Interviewer: What is the starting design, and how does it sit on its target?

Designer: It is a nanobody against an ankyrin repeat domain-containing protein from Flavobacteriales. Its three binding loops, the CDRs, gather around the target's Tyr106, Phe107 and Arg109, while its framework forms salt bridges with target Arg80 and Glu111. Structures and the effects of changes are all inferred by prediction, not measured.

Interviewer: Each chain is numbered sequentially, without an antibody scheme. The target is: MKNLIFLLFVSQFAFASINLNSNNSVEELMLKSIKSNNLDEVKKLLSSRKLSARSVIDGKPLLVHAVLNDNANVVNLLIRYGAQPFTDICSEGLNAMEWSIKSNSYFARAELIVIKILHN

The starting nanobody is: QVQLQESGGGLVQAGGSLRLSCAASGTSNTLKVMGWYRQAPGKERELVAGIKDDGTTKYADSVKSRFTISRDNAKNTVYLQMNSLKPEDTAVYYCAALLDIPTFLFYWGQGTQVTVSS

Folding the sequences together gives this model.
């Protein structure tokens, strides 16, 4: 009886650990894909709905991560999947456009300017 | 005011090379960023390569190691050397530039067709 109860608790703990690792693995893969400018992998993660384009990782929307890495094509892709460059803010209170200025992310900034022109 | 004129596009066989050029006129200011976008029919616009006035470059992963961007700041001219061309490189290529001062003005050329046949 005592050993059966112990096995049940270990199983629940292992299940919780596996779920946490799965979430961390998907987020880690997304951040790696954004950093490496891997559009195909970013698109797979978004189209399979494993993450939203508006997801927040480490206090930053995915779009801010793309801006900080100055990856213009990831910026474009995220916005096409619903990321909000002017309204979604990071924990510091800055949006993606403001970050493109602060971090001197000129390729991302050029992309955001094009998107703003086309929206108008 | 600023005008961008692309040249060097055309038809080429797979494995071939092309060199694109883009000259900016209408400004004496050094352009902060110059670069190349491409768009194929039914596909989204993609930054192919960009170069800052300090020489910092960025490439799309799909063209890395095959394409080389360079610039001549004195002529406000940017170049794209395209080697080992593939049919999936077929697109209209647009020169683009960002002027930093006094505001961030963005300029876009008319485009030049690149067609890569198998």
């Amino acid at each position: 009886m005592k050993n059966l109860i112990f096995l049940l608790f270990v199983s629940q703990f292992a299940f919780a650990s596996i779920n946490l690792n799965s979430n961390n693995s998907v987020e880690e893969l997304m951040l790696k894909s954004i950093k490496s400018n891997n559009l195909d992998e970013v698109k797979k993660l978004l189209s399979s709905r494993k993450l939203s384009a508006r997801s927040v990782i480490d206090g930053k929307p995915l779009l801010v991560h793309a801006v900080l890495n100055d990856n213009a094509n990831v910026v474009n892709l995220l916005i096409r999947y619903g990321a909000q460059p002017f309204t979604d803010i990071c924990s510091e209170g800055l949006n993606a456009m403001e970050w493109s200025i602060k971090s001197n992310s000129y390729f991302a900034r050029a992309e955001l300017i094009v998107i703003k022109i086309l929206h108008n | 005011q600023v005008q961008l004129q692309e040249s060097g596009g055309g038809l080429v066989q797979a494995g071939g090379s092309l060199r694109l050029s883009c000259a900016a006129s209408g400004t004496s200011n050094t352009l902060k960023v110059m670069g190349w976008y491409r768009q194929a029919p039914g596909k989204e616009r993609e930054l192919v390569a960009g170069i800052k006035d300090d020489g910092t470059t960025k490439y799309a992963d799909s063209v890395k190691s095959r394409f080389t961007i360079s610039r001549d700041n004195a002529k406000n001219t940017v170049y794209l050397q395209m080697n080992s061309l593939k049919p999936e490189d077929t697109a209209v290529y647009y020169c683009a530039a960002l002027l930093d001062i006094p505001t961030f003005l963005f300029y876009w050329g008319q485009g030049t067709q690149v067609t890569v046949s198998s």

Changes are made to the nanobody, always on the best design so far, the reference. What does tyrosine 59 to arginine do?

Designer: This CDR2 tyrosine hydrogen-bonds to target Asn37 through backbone. Predicted affinity is unchanged, so the reference stays. Arginine only grazes Asn37, suggesting that bond contributes little here.

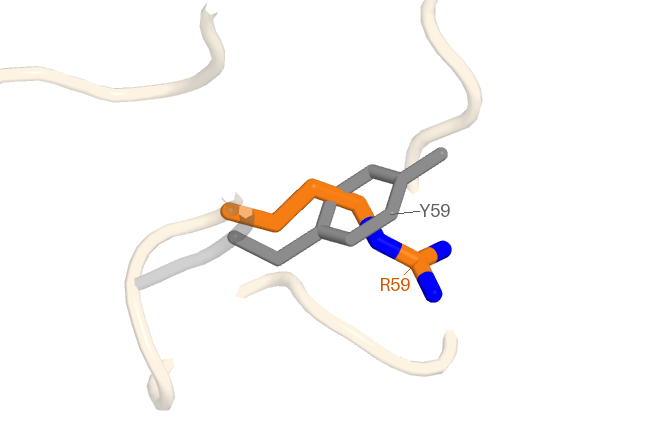
Tyrosine 59 to arginine, with the old side chain gray and the new orange; target residues, blue in close-ups, are too distant to appear. Dashes in these pictures mark polar contacts in a single prediction; only those that persist from model to model count as bonds in the text.

Interviewer: And lysine 52 to methionine?

Designer: Lys52, in CDR2, lies against target Tyr106 and Phe107. Computed binding holds level. Methionine meets both rings too, and framework Trp108 reaches target Leu118. The lysine's charge seems dispensable, but the change is not kept.

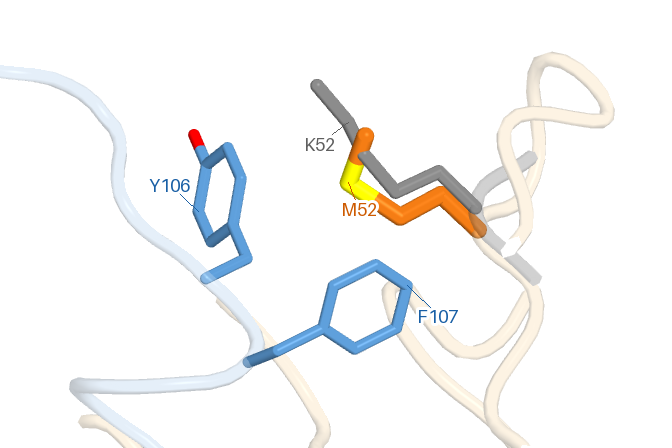
Lysine 52 to methionine, beside target Tyr106 and Phe107.

Interviewer: What about lysine 58 to arginine?

Designer: This CDR2 lysine hydrogen-bonds to the target's Asn69 backbone and Asn71, and rests on Asp70 and Phe107. The modelled interaction gets weaker. Arginine retains Asn71 and Phe107, but bonds to the backbone of Asp70 instead of Asn69. Its broad tip probably fits this loop less well than lysine's compact amine.

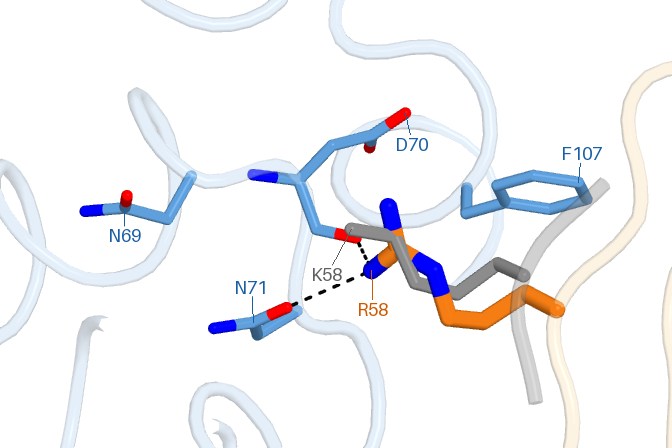
Lysine 58 to arginine, with target Asn69, Asp70, Asn71 and Phe107.

Interviewer: The next round combines threonine 56 to arginine, threonine 57 to aspartate and phenylalanine 106 to tyrosine.

Designer: Both CDR2 threonines skim target Phe107, while Phe106 in CDR3 sits on target Ala110 and Val114. Predicted affinity falls sharply. No reliable binding arrangement emerges, so no single change can be blamed.

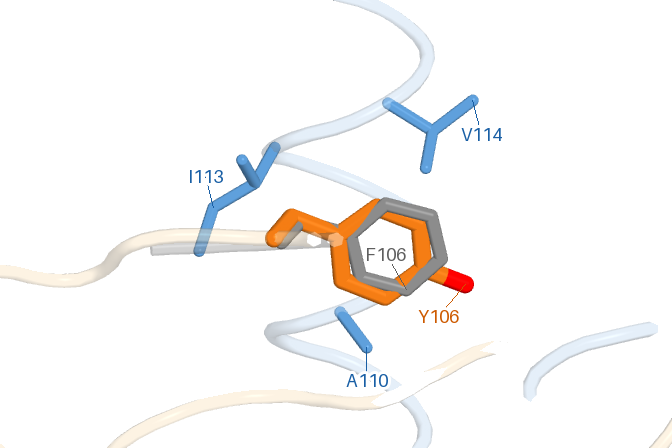
Phenylalanine 106 to tyrosine, near target Ala110, Ile113 and Val114.

Interviewer: How about threonine 56 to serine, leucine 98 to glycine and phenylalanine 104 to isoleucine?

Designer: Thr56 brushes target Phe107. In CDR3, Leu98 lightly touches target Tyr106 and Ile113, and Phe104 leans on target Arg109. Computed binding goes down, and the nanobody's placement becomes uncertain. Glycine might loosen CDR3, but that is a guess.

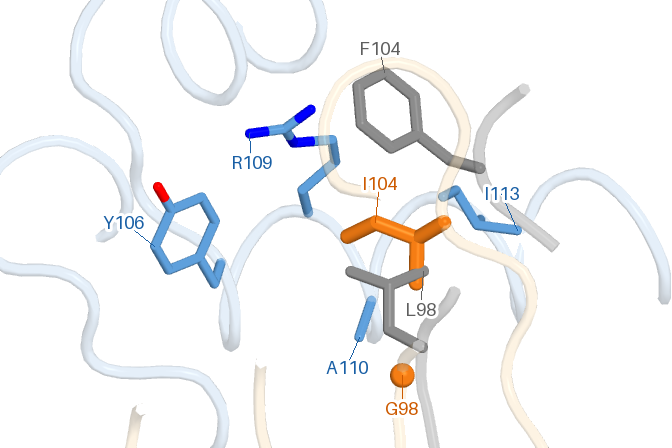
Phenylalanine 104 to isoleucine and leucine 98 to glycine, with target Tyr106, Arg109 and Ile113.

Interviewer: Then proline 102 to serine with phenylalanine 104 to leucine?

Designer: Pro102, also in CDR3, has no lasting contact, and Phe104 rests on target Arg109. Predicted affinity increases, making this the reference. Ser102 grazes Arg109, and Leu104 meets target Ile113. The nanobody's Asp100 loses its salt bridge to Arg109, but its Ile101 now nestles against target Tyr106 and Arg109, with a backbone hydrogen bond to the latter. The loop appears to reseat itself, though neither change can take sole credit.

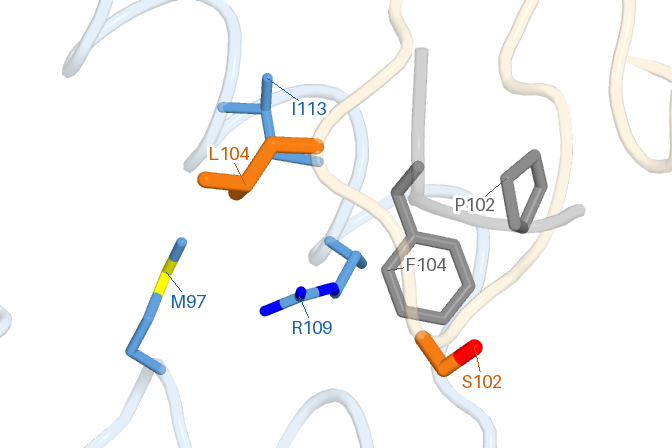
Phenylalanine 104 to leucine and proline 102 to serine, with target Met97, Arg109 and Ile113.

Interviewer: What follows from threonine 57 to isoleucine, tyrosine 59 to isoleucine and phenylalanine 106 to tyrosine?

Designer: Thr57 and Tyr59 just reach target Phe107 and Asn37, respectively. Phe106 now covers target Ala110, Ile113 and Val114. Predicted affinity decreases. All three replacements keep those contacts, but framework Tyr37 loses a hydrogen bond to target Glu111. A hydroxyl may also be unwelcome on the nonpolar patch under position 106.

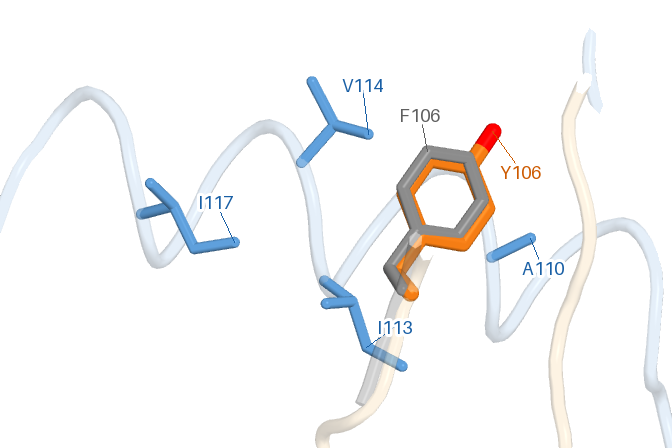
Phenylalanine 106 to tyrosine, over target Ala110, Ile113, Val114 and Ile117.

Interviewer: And isoleucine 101 to tryptophan?

Designer: The nanobody's Ile101 fits among the target's own Ile101, Asn104, Tyr106 and Arg109, with its backbone bond to Arg109. The modelled interaction gets much weaker, leaving no trustworthy arrangement. Tryptophan's double ring is probably too bulky for that niche.

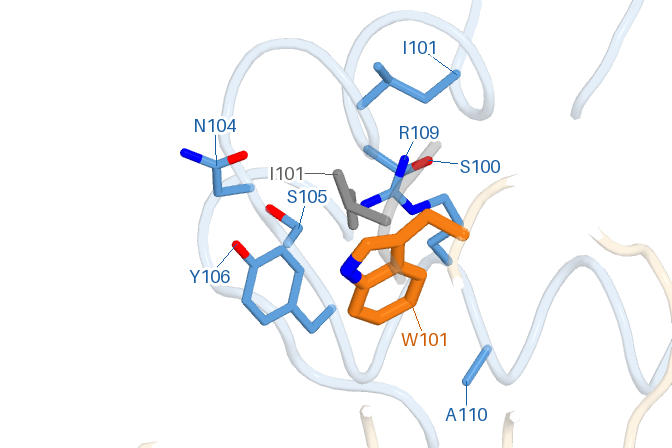
Isoleucine 101 to tryptophan, among target Ile101, Asn104, Tyr106 and Arg109.

Interviewer: Suppose we take lysine 52 to arginine, aspartate 100 to glutamate and leucine 104 to phenylalanine.

Designer: Lys52 contacts target Tyr106 and Phe107, Asp100 skims Tyr106, and Leu104 lies on target Ile113. Computed binding hardly moves, and the reference stands. Arg52 and Phe104 keep the same partners, while Glu100 has no consistent one. Phenylalanine can reach Ile113 too, hinting that the earlier gain does not depend on leucine itself.

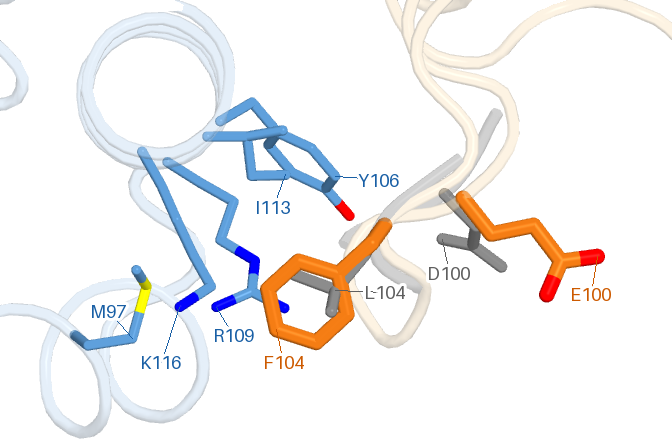
Leucine 104 to phenylalanine and aspartate 100 to glutamate, near target Tyr106, Arg109 and Ile113.

Interviewer: What does glycine 50 to valine do?

Designer: Gly50, at the base of CDR2, makes faint contact with target Phe107. Predicted affinity falls steeply, and the complex cannot be placed with confidence. Valine likely fills space that the target's ring needs and glycine leaves free.

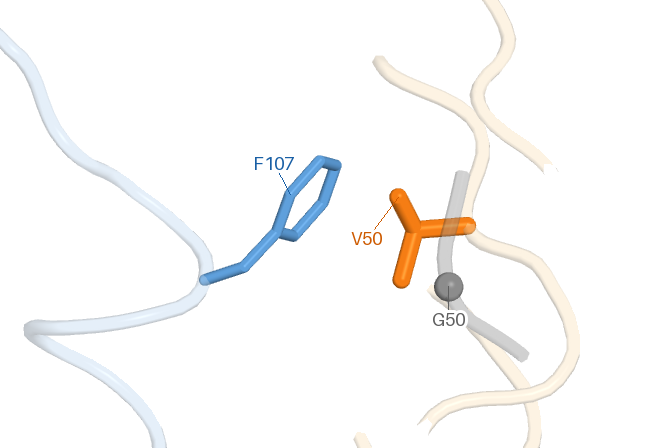
Glycine 50 to valine, beside target Phe107.

Interviewer: Next come lysine 32 to glutamine and isoleucine 101 to tyrosine.

Designer: Lys32 in CDR1 lies along target Tyr106, and Ile101 occupies its niche between target Tyr106 and Arg109. Computed binding goes down a long way, with no dependable structure. Another large ring at 101 is a plausible cause, although the glutamine may contribute.

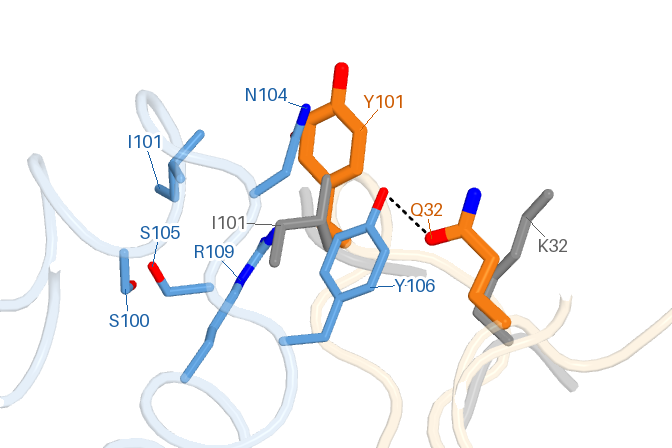
Isoleucine 101 to tyrosine and lysine 32 to glutamine, with target Asn104, Tyr106 and Arg109.

Interviewer: And threonine 56 to methionine?

Designer: Thr56 has only glancing contact with target Phe107. The modelled interaction stays about as strong, so the threonine remains. Methionine is just as marginal, as one might expect at the interface's rim.

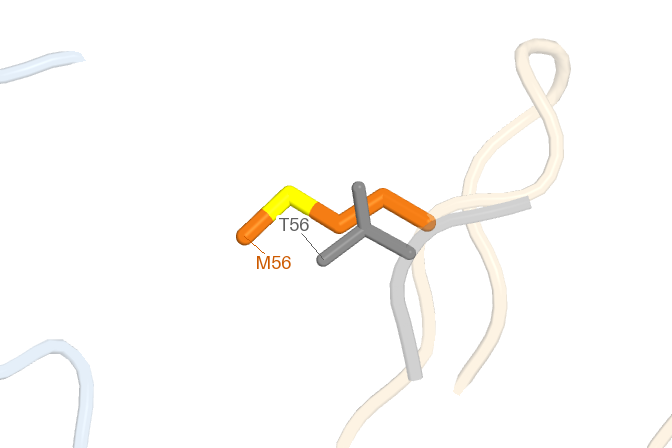
Threonine 56 to methionine, with no target residue near enough to draw.

Interviewer: What about threonine 57 to methionine with isoleucine 101 to methionine?

Designer: Thr57 brushes target Phe107, and Ile101 touches target Ile101, Asn104, Tyr106 and Arg109. Predicted affinity decreases greatly. Met57 remains peripheral. Met101 keeps Tyr106, Arg109 and the backbone bond, but lets go of target Ile101 and Asn104. This suggests the niche wants isoleucine's branched shape, though the change is not isolated.

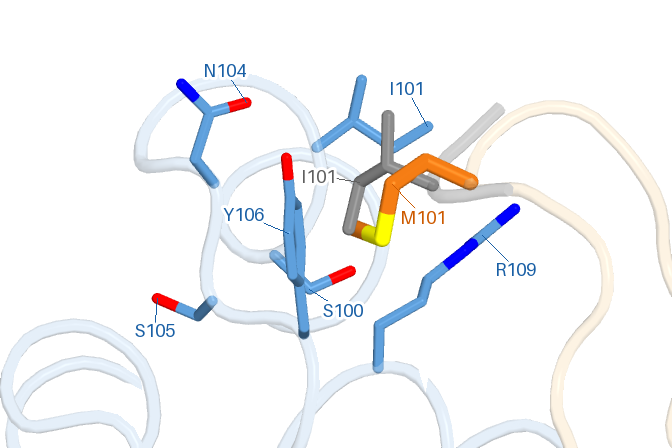
Isoleucine 101 to methionine, among target Ile101, Asn104, Tyr106 and Arg109.

Interviewer: Now isoleucine 51 to tryptophan, lysine 58 to arginine and phenylalanine 106 to aspartate?

Designer: Ile51 in CDR2 grazes target Phe107, Lys58 bonds to target Asn69 and Asn71, and Phe106 covers target Ala110, Ile113 and Val114. The modelled interaction gets far weaker, and no clear arrangement remains. Arg58 is unfavorable even alone, and a charge on the nonpolar patch or extra bulk at 51 could add to the cost.

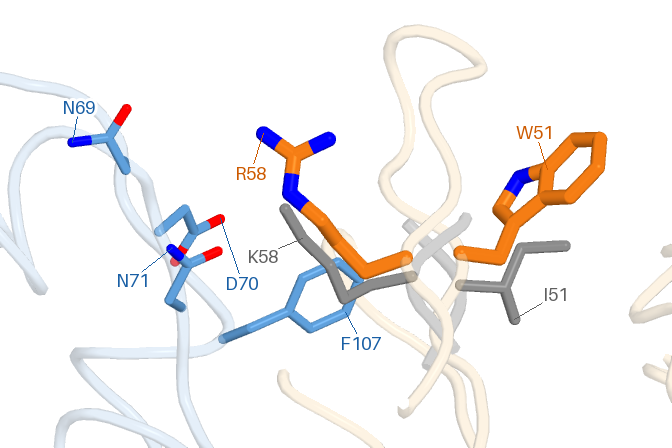
Lysine 58 to arginine and isoleucine 51 to tryptophan, with target Asn69, Asp70, Asn71 and Phe107.

Interviewer: How does threonine 103 to glutamate fare?

Designer: Thr103 in CDR3 has a backbone hydrogen bond with target Arg109. Computed binding goes down. Glutamate might be expected to pair with arginine, yet it holds no stable contact. Threonine may help shape the loop for that bond.

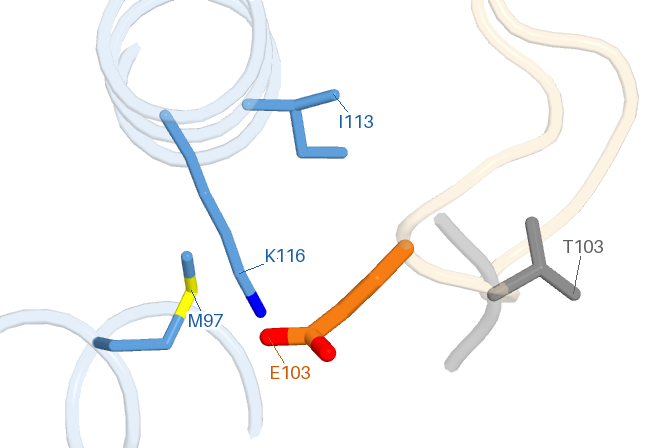
Threonine 103 to glutamate, near target Met97, Ile113 and Lys116.

Interviewer: And lysine 52 to leucine?

Designer: Lys52 still lies against target Tyr106 and Phe107. Predicted affinity rises, and this becomes the reference. Leucine meets the same rings, while the nanobody's Arg45 gains a backbone hydrogen bond with target Asn76 and its Leu98 settles on target Ile113. Since methionine brings no gain, leucine's shape probably matters beyond simply removing the charge.

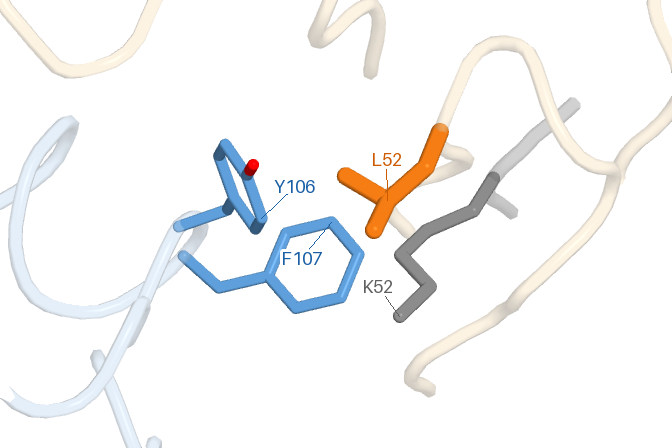
Lysine 52 to leucine, against target Tyr106 and Phe107.

Interviewer: What of leucine 52 to threonine with phenylalanine 106 to isoleucine?

Designer: Leu52 sits on those two rings, and Phe106 spans target Ala110, Ile113, Val114 and Ile117. The modelled interaction gets weaker. Thr52 keeps both rings, but Ile106 reaches only Ala110 and Ile113. Arg45 loses its bond to target Asn76, and Leu98 leaves Ala110 and Ile113. Either smaller side chain could be responsible.

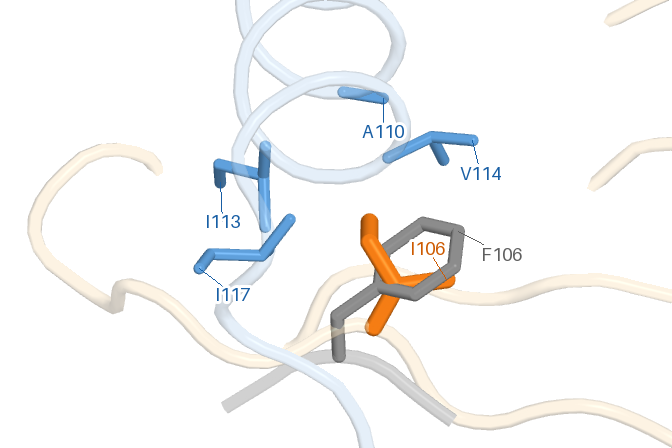
Phenylalanine 106 to isoleucine, with target Ala110, Ile113, Val114 and Ile117.

Interviewer: And leucine 52 to threonine with isoleucine 101 to serine?

Designer: Leu52 contacts target Tyr106 and Phe107, and Ile101 fills its niche. Computed binding goes down heavily. Thr52 now scarcely meets the rings, and Ser101 retains only Tyr106 and the backbone bond to target Arg109. Framework Leu47 gains Phe107, but Arg45 and Leu98 suffer the same losses as in the previous round. Small polar side chains probably leave both sites underfilled.

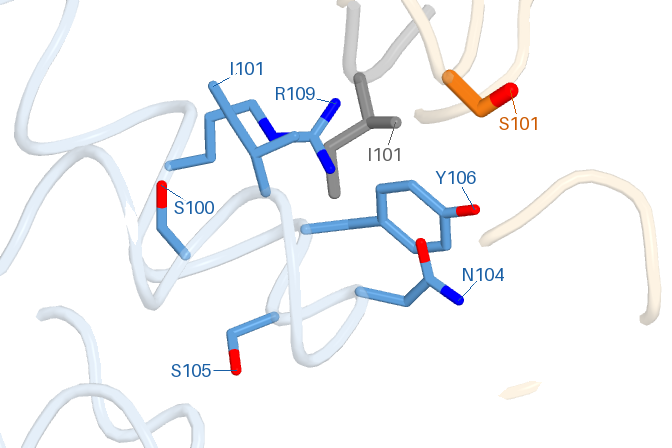
Isoleucine 101 to serine, among target Ile101, Asn104, Tyr106 and Arg109.

Interviewer: What happens with valine 33 to alanine, tyrosine 59 to glycine and phenylalanine 106 to isoleucine?

Designer: Val33 in CDR1 touches target Tyr106 and Phe107, Tyr59 skims target Asn37, and Phe106 covers the patch from target Ala110 to Ile117. Predicted affinity increases, giving a new reference. Ala33 keeps both rings, Gly59 makes a backbone hydrogen bond to Asn37, and Ile106 again holds only Ala110 and Ile113.

Elsewhere, the nanobody's Leu47 gains target Phe107, Leu98 trades target Ile113 for Tyr106, and Ile101 adds a backbone bond to Tyr106. Arg45 loses target Asn76 and Val114. Smaller side chains may let the nanobody close in around the rings, but the three effects cannot be separated.

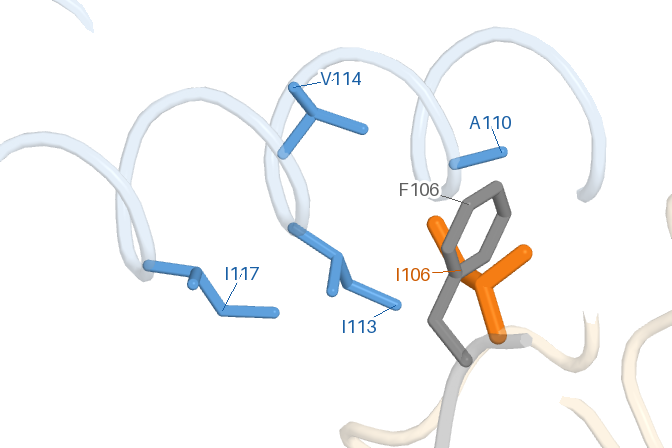
Phenylalanine 106 to isoleucine, beside target Ala110, Ile113, Val114 and Ile117.

Interviewer: Which design is best overall?

Designer: That one, with a confidently modelled interface and predicted affinity far above the start. It carries Ala33, Leu52, Gly59, Ser102, Leu104 and Ile106: QVQLQESGGGLVQAGGSLRLSCAASGTSNTLKAMGWYRQAPGKERELVAGILDDGTTKGADSVKSRFTISRDNAKNTVYLQMNSLKPEDTAVYYCAALLDISTLLIYWGQGTQVTVSS

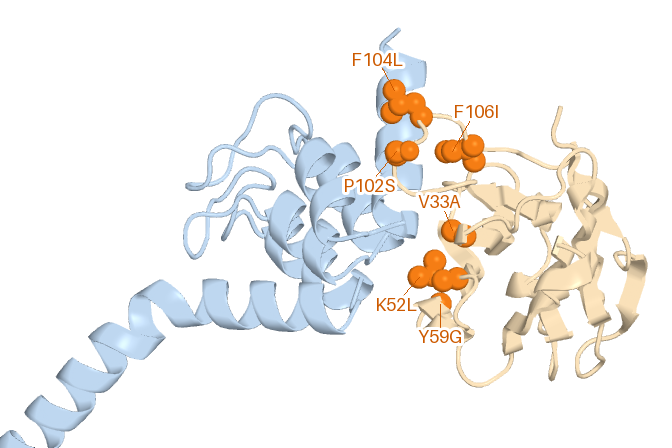
The final complex, with the target pale blue, the nanobody pale orange and changed side chains as orange spheres.

Interviewer: So what does this target want from a binder?

Designer: The predictions favor a close, largely nonpolar fit around target Tyr106 and Phe107, with leucine at nanobody position 52, glycine at 50 and a small side chain at 33. They favor isoleucine at 101 and threonine at 103, both making backbone bonds with target Arg109, and a hydrophobic residue at 106 over target Ala110 and Ile113. Lysine at 58 suits the target's Asn69 to Asn71 loop, while framework Tyr37 and Arg45 engage target Glu111.

They disfavor added bulk at 50, arginine at 58 and glutamate at 103. Every replacement tried at 101 belongs to a much weaker predicted binder, and tyrosine or aspartate at 106 also appears only in weaker ones, though most of that evidence comes from combined changes.